Biochemist: The target is a zinc ribbon domain-containing protein from Eubacterium.

Target sequence: MFDTVQELLEANSKVVQKNPSHCLVGKLFCESCKQRMAHSYRGRPKYYCKTRYYESDNTGCVTSVLDETLEQIVIDEFNHIQENRIDAQKIFQEQEAQRMLRINQYEDKIRELHVIKNSYDSKVMAYYEAYREGTMSQQEYLDGRDSYILLQAKVDQDINDANEKLKELRREEVIGLEVFSFEGNGMRLKELTRALIEQLVERIVVGEEMIEVEWKFRG

Starting minibinder: MTEKEEAEEIAKQLTKQLEDMKKSGKYDEEEGNKIIYEIFSLAFKYGSEQIAIQLLLFFLKYN

The two are predicted to dock like this:
Amino acid sequence: MFDTVQELLEANSKVVQKNPSHCLVGKLFCESCKQRMAHSYRGRPKYYCKTRYYESDNTGCVTSVLDETLEQIVIDEFNHIQENRIDAQKIFQEQEAQRMLRINQYEDKIRELHVIKNSYDSKVMAYYEAYREGTMSQQEYLDGRDSYILLQAKVDQDINDANEKLKELRREEVIGLEVFSFEGNGMRLKELTRALIEQLVERIVVGEEMIEVEWKFRG
Amino acid sequence: MTEKEEAEEIAKQLTKQLEDMKKSGKYDEEEGNKIIYEIFSLAFKYGSEQIAIQLLLFFLKYN
Repeated sequence: MFDTVQELLEANSKVVQKNPSHCLVGKLFCESCKQRMAHSYRGRPKYYCKTRYYESDNTGCVTSVLDETLEQIVIDEFNHIQENRIDAQKIFQEQEAQRMLRINQYEDKIRELHVIKNSYDSKVMAYYEAYREGTMSQQEYLDGRDSYILLQAKVDQDINDANEKLKELRREEVIGLEVFSFEGNGMRLKELTRALIEQLVERIVVGEEMIEVEWKFRG
Repeated sequence: MTEKEEAEEIAKQLTKQLEDMKKSGKYDEEEGNKIIYEIFSLAFKYGSEQIAIQLLLFFLKYN
């Protein structure tokens, strides 16, 4: 049965606790005054420049920016940067197809081995009947029987080996990931966590007409 | 050490393997995709954002 990346994601992060929403705390700086921006939960959650708030005539400092606006800009820019650098959906689909093909091949092999195993009892019985009827000597019967016992042992080992490979190939239960999805040609970030921000973002500079994300990996 | 922490160490080793392949100049796309698939599978199996981020950083650094 063919599983897709989307089925994997849908089986996903059923028990994920989100951290408080202001995951960007400490990363935001005003372009004009260079000071760290403060956060407010009053009204809609937002970051604001204390200098602008305190010194109302400073026209270069930004007033405020909503959490959701900043978070979406970070998400959108990250996804734009990584766009076309990985085709995660294609990689998963190709590898899942190969896994299913191998599963089917081992299942077919096991069915064939069981047919062979069942035939060995019939062949030993035919040797015994030939011995009883006098067309085969006792020694010929015993030698033939003993060789089929060895063949049965080999088939049993091959069945065991194939079953062990099947256990390795079959998918285990997964926990999943909440913050990523596979859409279009890439693995797309769909929400932020503090852990993500700490690893990906050096700082964010906010001006009246611009927001610039300084990424740790582009520096 | 938990199974999640063990998976994170395995993913780190696999990511280093990808990095070594890139640095050697002989990156085999088929082999690399198998390693990438294994890293993704570990990330989803254990719900590890750390593994997923580590792999994404590899792509951003070496592509």

Structural biologist: Every structure and outcome here is a computed prediction, with nothing measured.

Biochemist: What is the expected outcome of binder mutation Ile53Val, relative to the start?

Structural biologist: Likely comparable, so the parent sequence stays. Valine keeps target Gln199 and trades Leu196 for Phe180 and Leu200, apparently an even exchange of hydrophobic partners.

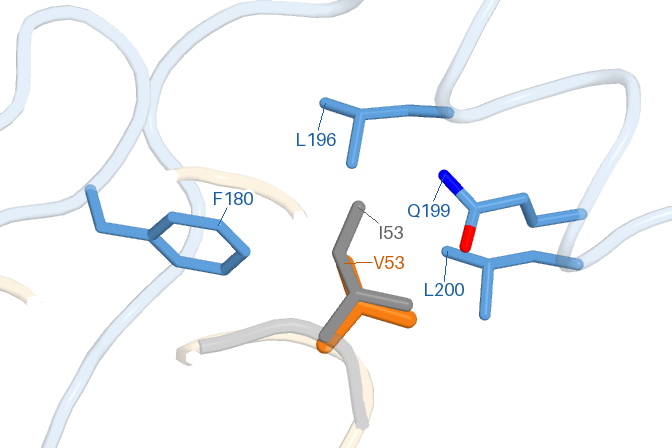
Ile53Val, with the old side chain gray, the new one orange, and target Phe180, Leu196, Gln199 and Leu200 blue. The close-ups each come from a single predicted structure, whose polar contacts are dashed; only those that persist from model to model count as bonds in the text.

Biochemist: After Phe44Gln, how well is the candidate predicted to bind?

Structural biologist: Probably less well, so it is dropped. Phenylalanine rests against target Phe92, Leu177 and Phe182, while its backbone hydrogen-bonds to Ile175 and Gly176. Glutamine yields no reliable placement, perhaps because nothing compensates for the lost ring.

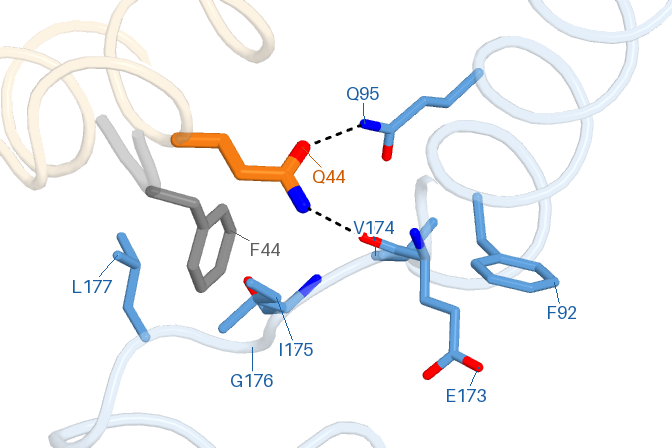
Phe44Gln with target Phe92, Ile175, Gly176 and Leu177.

Biochemist: What is the predicted consequence of Leu56Ile?

Structural biologist: Improvement. Isoleucine retains target Phe78, Phe180 and Met187 and adds Ile86, suggesting that branching near the backbone suits this hydrophobic patch. This becomes the parent sequence.

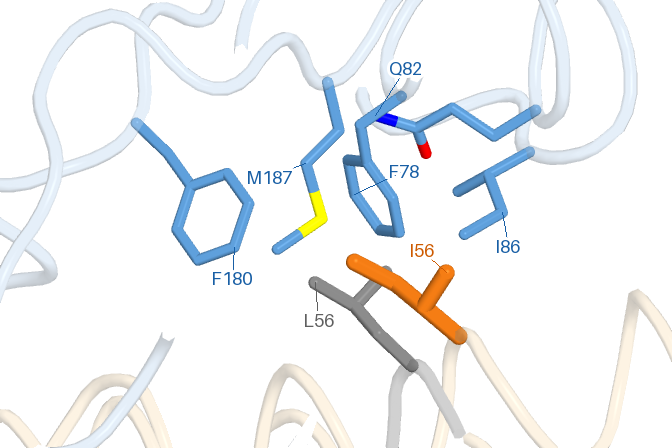
Leu56Ile with target Phe78, Ile86, Phe180 and Met187.

Biochemist: Is Ser41Ile with Lys61Arg expected to enhance or reduce affinity?

Structural biologist: Expected to reduce it, so neither is kept. Binder position 41 exchanges a hydrogen bond to target Gln95 for packing against Arg171, while position 61 has no stable partner either way. Losing that bond may matter, but neither mutation is isolated.

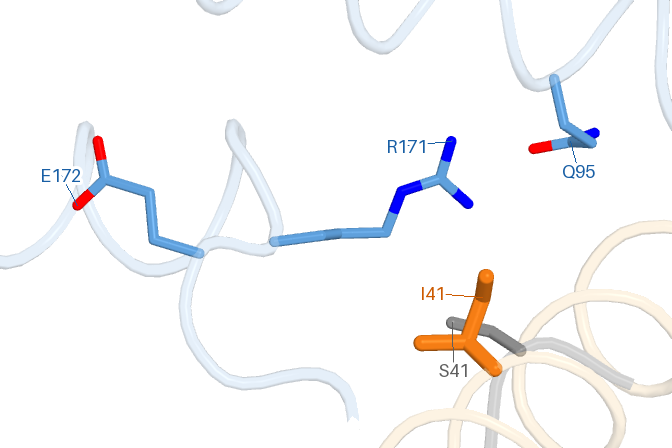
Ser41Ile with target Gln95, Arg171 and Glu172.

Biochemist: What is the expected outcome of Ser41Ile, Phe44Glu and Ala52Ile together?

Structural biologist: Likely improved over the parent sequence, and all three carry forward. Glutamate gives up much of the ring's packing but keeps the backbone bonds and forms a salt bridge with target Arg171, which binder Ile41 also touches. Binder Ile52 adds target Met187 to alanine's Leu177 and Phe180. Charge pairing and fuller packing plausibly help, though no single mutation can take the credit.

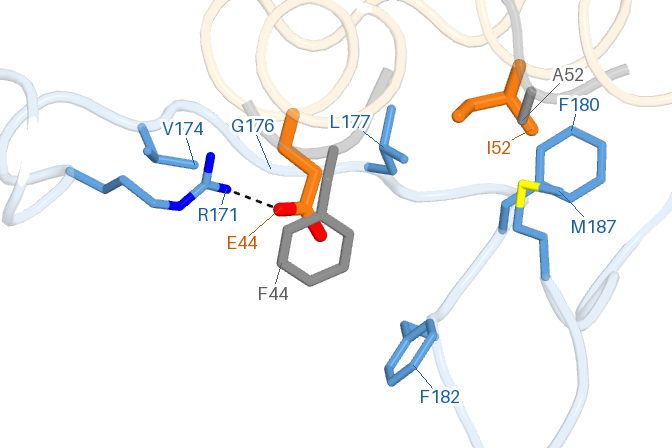
Phe44Glu and Ala52Ile with target Arg171, Leu177, Phe180 and Met187.

Biochemist: After Lys45Thr, Gly47Ala and Ile56Leu, how is predicted binding?

Structural biologist: Probably far worse, so the parent sequence stands. There, binder Lys45 makes a backbone bond with target Ile175, binder Gly47 skims target residues 175–177, and binder Ile56 occupies the hydrophobic patch. The candidate cannot be placed with confidence, leaving the cause unresolved.

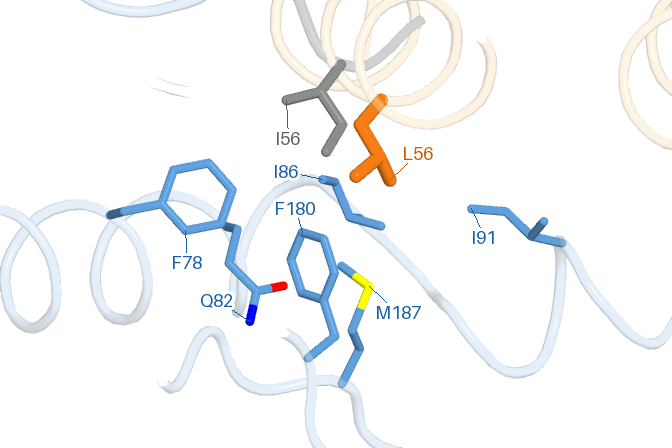
Ile56Leu with target Phe78, Phe180 and Met187.

Biochemist: And the prediction for Tyr46Arg with Ile56Val?

Structural biologist: Improvement, and both enter the parent sequence. Binder position 46 only grazes target Ile175, before and after. Valine keeps target Phe78 and Met187 but loses Phe180, while binder Ile53 picks up target Gln199. A smaller branched residue may let the helix settle differently, though the arginine could also contribute.

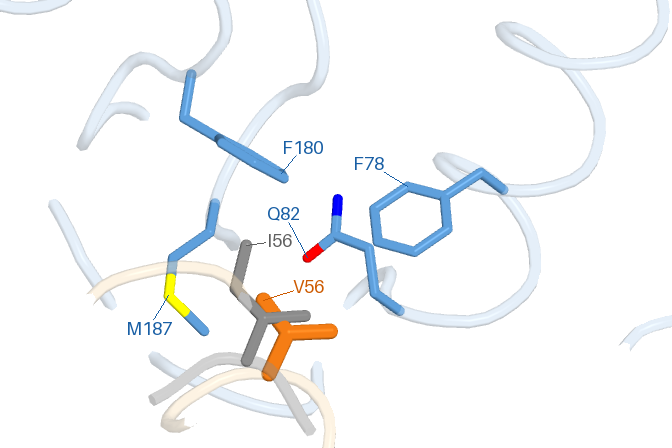
Ile56Val with target Phe78, Gln82, Phe180 and Met187.

Biochemist: Should Glu44Ser enhance or reduce affinity?

Structural biologist: It is expected to reduce it greatly, so glutamate stays. Serine still touches target Val174 and hydrogen-bonds to Ile175, but loses the Arg171 salt bridge, Leu177 packing and Gly176 backbone bond. Both charge and reach appear to matter.

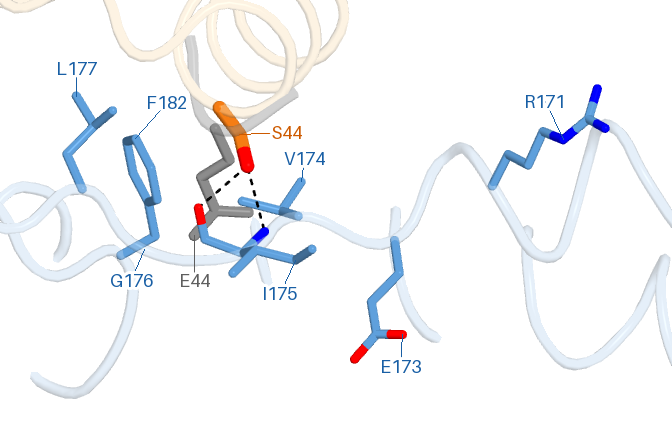
Glu44Ser with target Arg171, Val174, Ile175, Gly176 and Leu177.

Biochemist: What is expected from Ile36Tyr, Gly47Ala and Leu55Gln?

Structural biologist: Likely severe impairment relative to the parent sequence; none is kept. Binder Ile36 had nestled against target Ile91 and Phe182, while binder Gly47 and Leu55 made only glancing contact. No dependable arrangement emerges. Gly47Ala appears in both this and an earlier steep decline, so the loop may need glycine's flexibility, but other mutations accompany it each time.

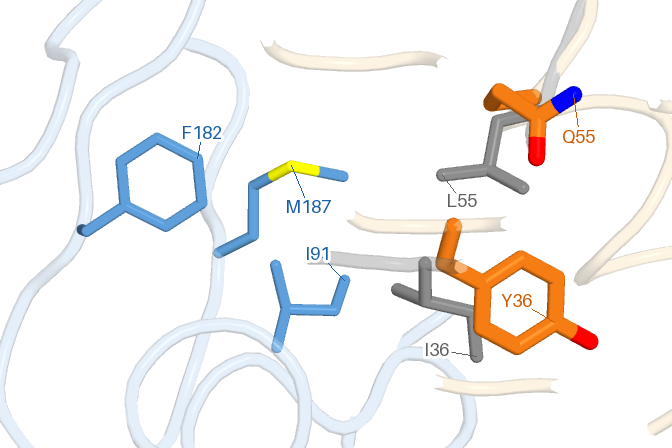
Ile36Tyr and Leu55Gln with target Ile91, Phe182 and Met187.

Biochemist: After Phe59Val, how well is it predicted to bind?

Structural biologist: Probably better, making this the parent sequence. Phenylalanine touches target Ile86 and hydrogen-bonds through its backbone to Arg85. Valine lies against Arg85, Ile86 and Met187, so a compact side chain seems to fit this part of the target better.

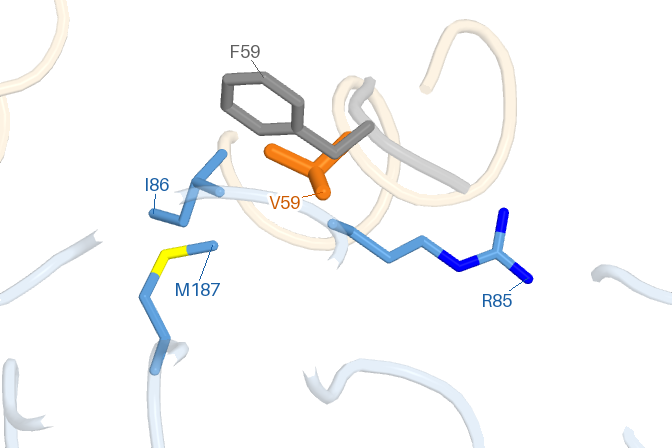
Phe59Val with target Arg85, Ile86 and Met187.

Biochemist: Briefly, what is predicted for Phe40His?

Structural biologist: Steep decline, so phenylalanine remains. It contacts target Phe182, whereas the histidine candidate has no trustworthy placement. The smaller, more polar ring is presumably a poor partner for that aromatic surface.

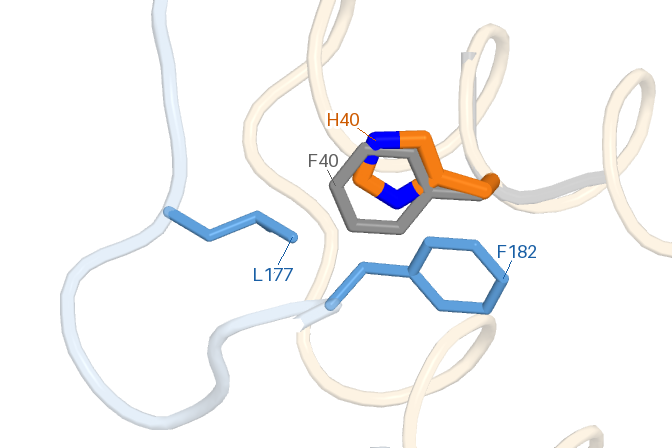
Phe40His overlaid on the parent's pose, with target Leu177 and Phe182.

Biochemist: Is Arg46Gln expected to be affinity-enhancing or affinity-reducing?

Structural biologist: Expected to be strongly reducing, and it is discarded. Arginine merely brushes target Ile175, yet with glutamine the complex becomes uncertain. The contacts don't explain this.

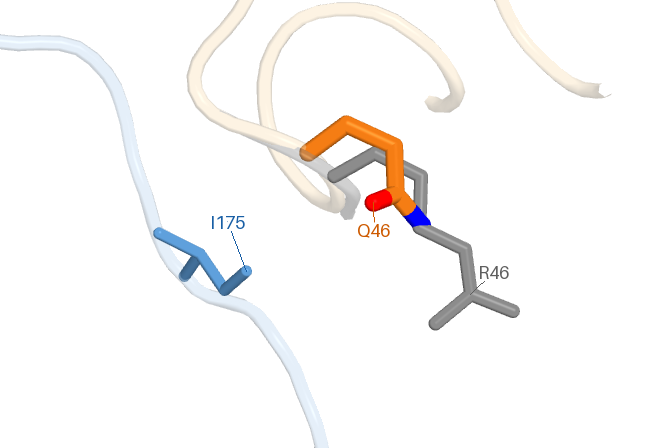
Arg46Gln overlaid on the parent's pose, with target Ile175.

Biochemist: How does expected binding with Leu60Gly compare with the parent sequence?

Structural biologist: Likely impaired, so leucine stays. It sits among target Ile81, Gln82, Arg85 and Phe217, while glycine scarcely reaches the last two. Removing the side chain probably leaves a gap and may loosen the binder's third helix.

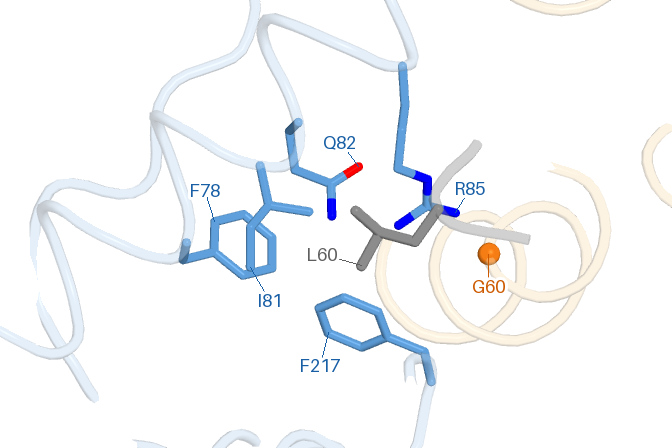
Leu60Gly with target Ile81, Gln82, Arg85 and Phe217.

Biochemist: After Glu6Lys and Lys34Pro, how is predicted binding?

Structural biologist: Probably much worse, and both are dropped. Binder position 6 has no lasting target contact either way. Proline presses against target Gln95, which lysine hardly met, but binder Glu44 loses its salt bridge to target Arg171 and backbone bond to Gly176. Proline may distort the second helix, although the charge reversal cannot be excluded.

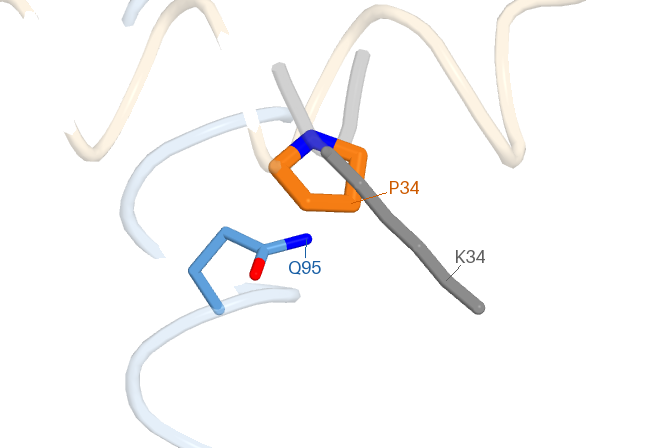
Lys34Pro with target Gln95.

Biochemist: What is predicted for Phe40Tyr with Glu44Ile?

Structural biologist: Decline, leaving the parent sequence unchanged. Tyrosine keeps target Phe182. Isoleucine preserves the backbone bonds and touches target Val174 and Gly176, but loses Arg171 and Leu177. The missing salt bridge is a plausible cause, though tyrosine's hydroxyl may also matter.

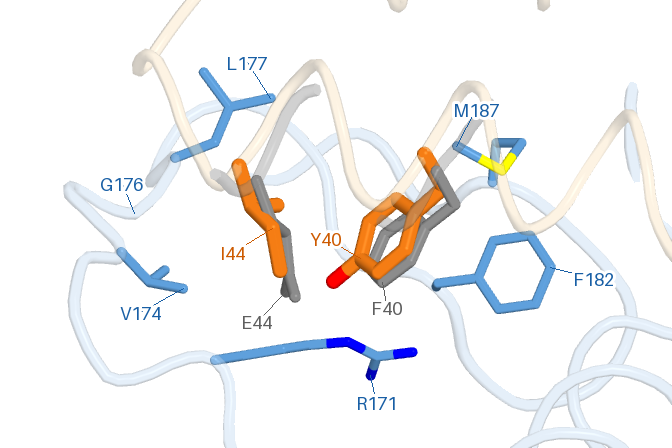
Phe40Tyr and Glu44Ile with target Arg171, Val174, Gly176, Leu177 and Phe182.

Biochemist: Which candidate is best overall?

Structural biologist: The one carrying Ser41Ile, Phe44Glu, Tyr46Arg, Ala52Ile, Leu56Val and Phe59Val. It is predicted to be far better than the start, with a confidently modelled interface.

Final sequence: MTEKEEAEEIAKQLTKQLEDMKKSGKYDEEEGNKIIYEIFILAEKRGSEQIIIQLVLFVLKYN

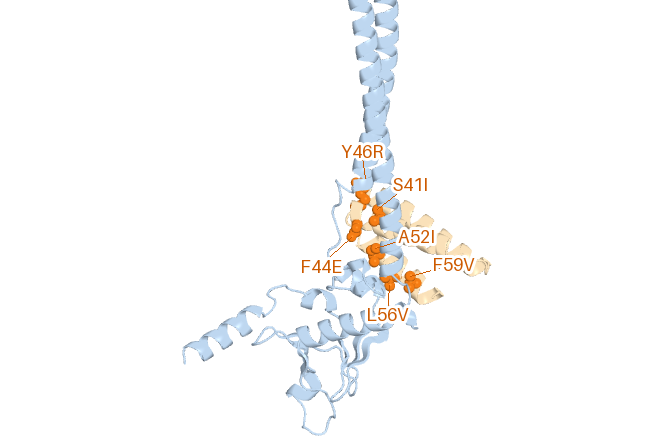
The final complex, with the target pale blue, the binder pale orange and side chains that differ from the start as orange spheres.

Biochemist: What does this target want from a binder?

Structural biologist: The predictions favor a hydrophobic face built from two helices. On the binder's third helix, compact branched residues at 52, 53, 56 and 59 cover target Phe78, Ile86, Phe180 and Met187, and binder Leu57 and Leu60 reach target Phe217. On the second, binder Ile36 and Tyr37 meet target Ile91, and binder Phe40 meets target Phe182.

Beside that face, they favor glutamate at binder position 44, pairing with target Arg171 while its backbone bonds to the target loop at Ile175 and Gly176. Binder Arg46 is preferred over glutamine, for unclear reasons.

In the binder, they argue against serine or glutamine at 44, histidine at 40 and glycine at 60. Proline at 34, isoleucine at 44 and alanine at 47 also look risky, though that evidence comes only from combined mutations.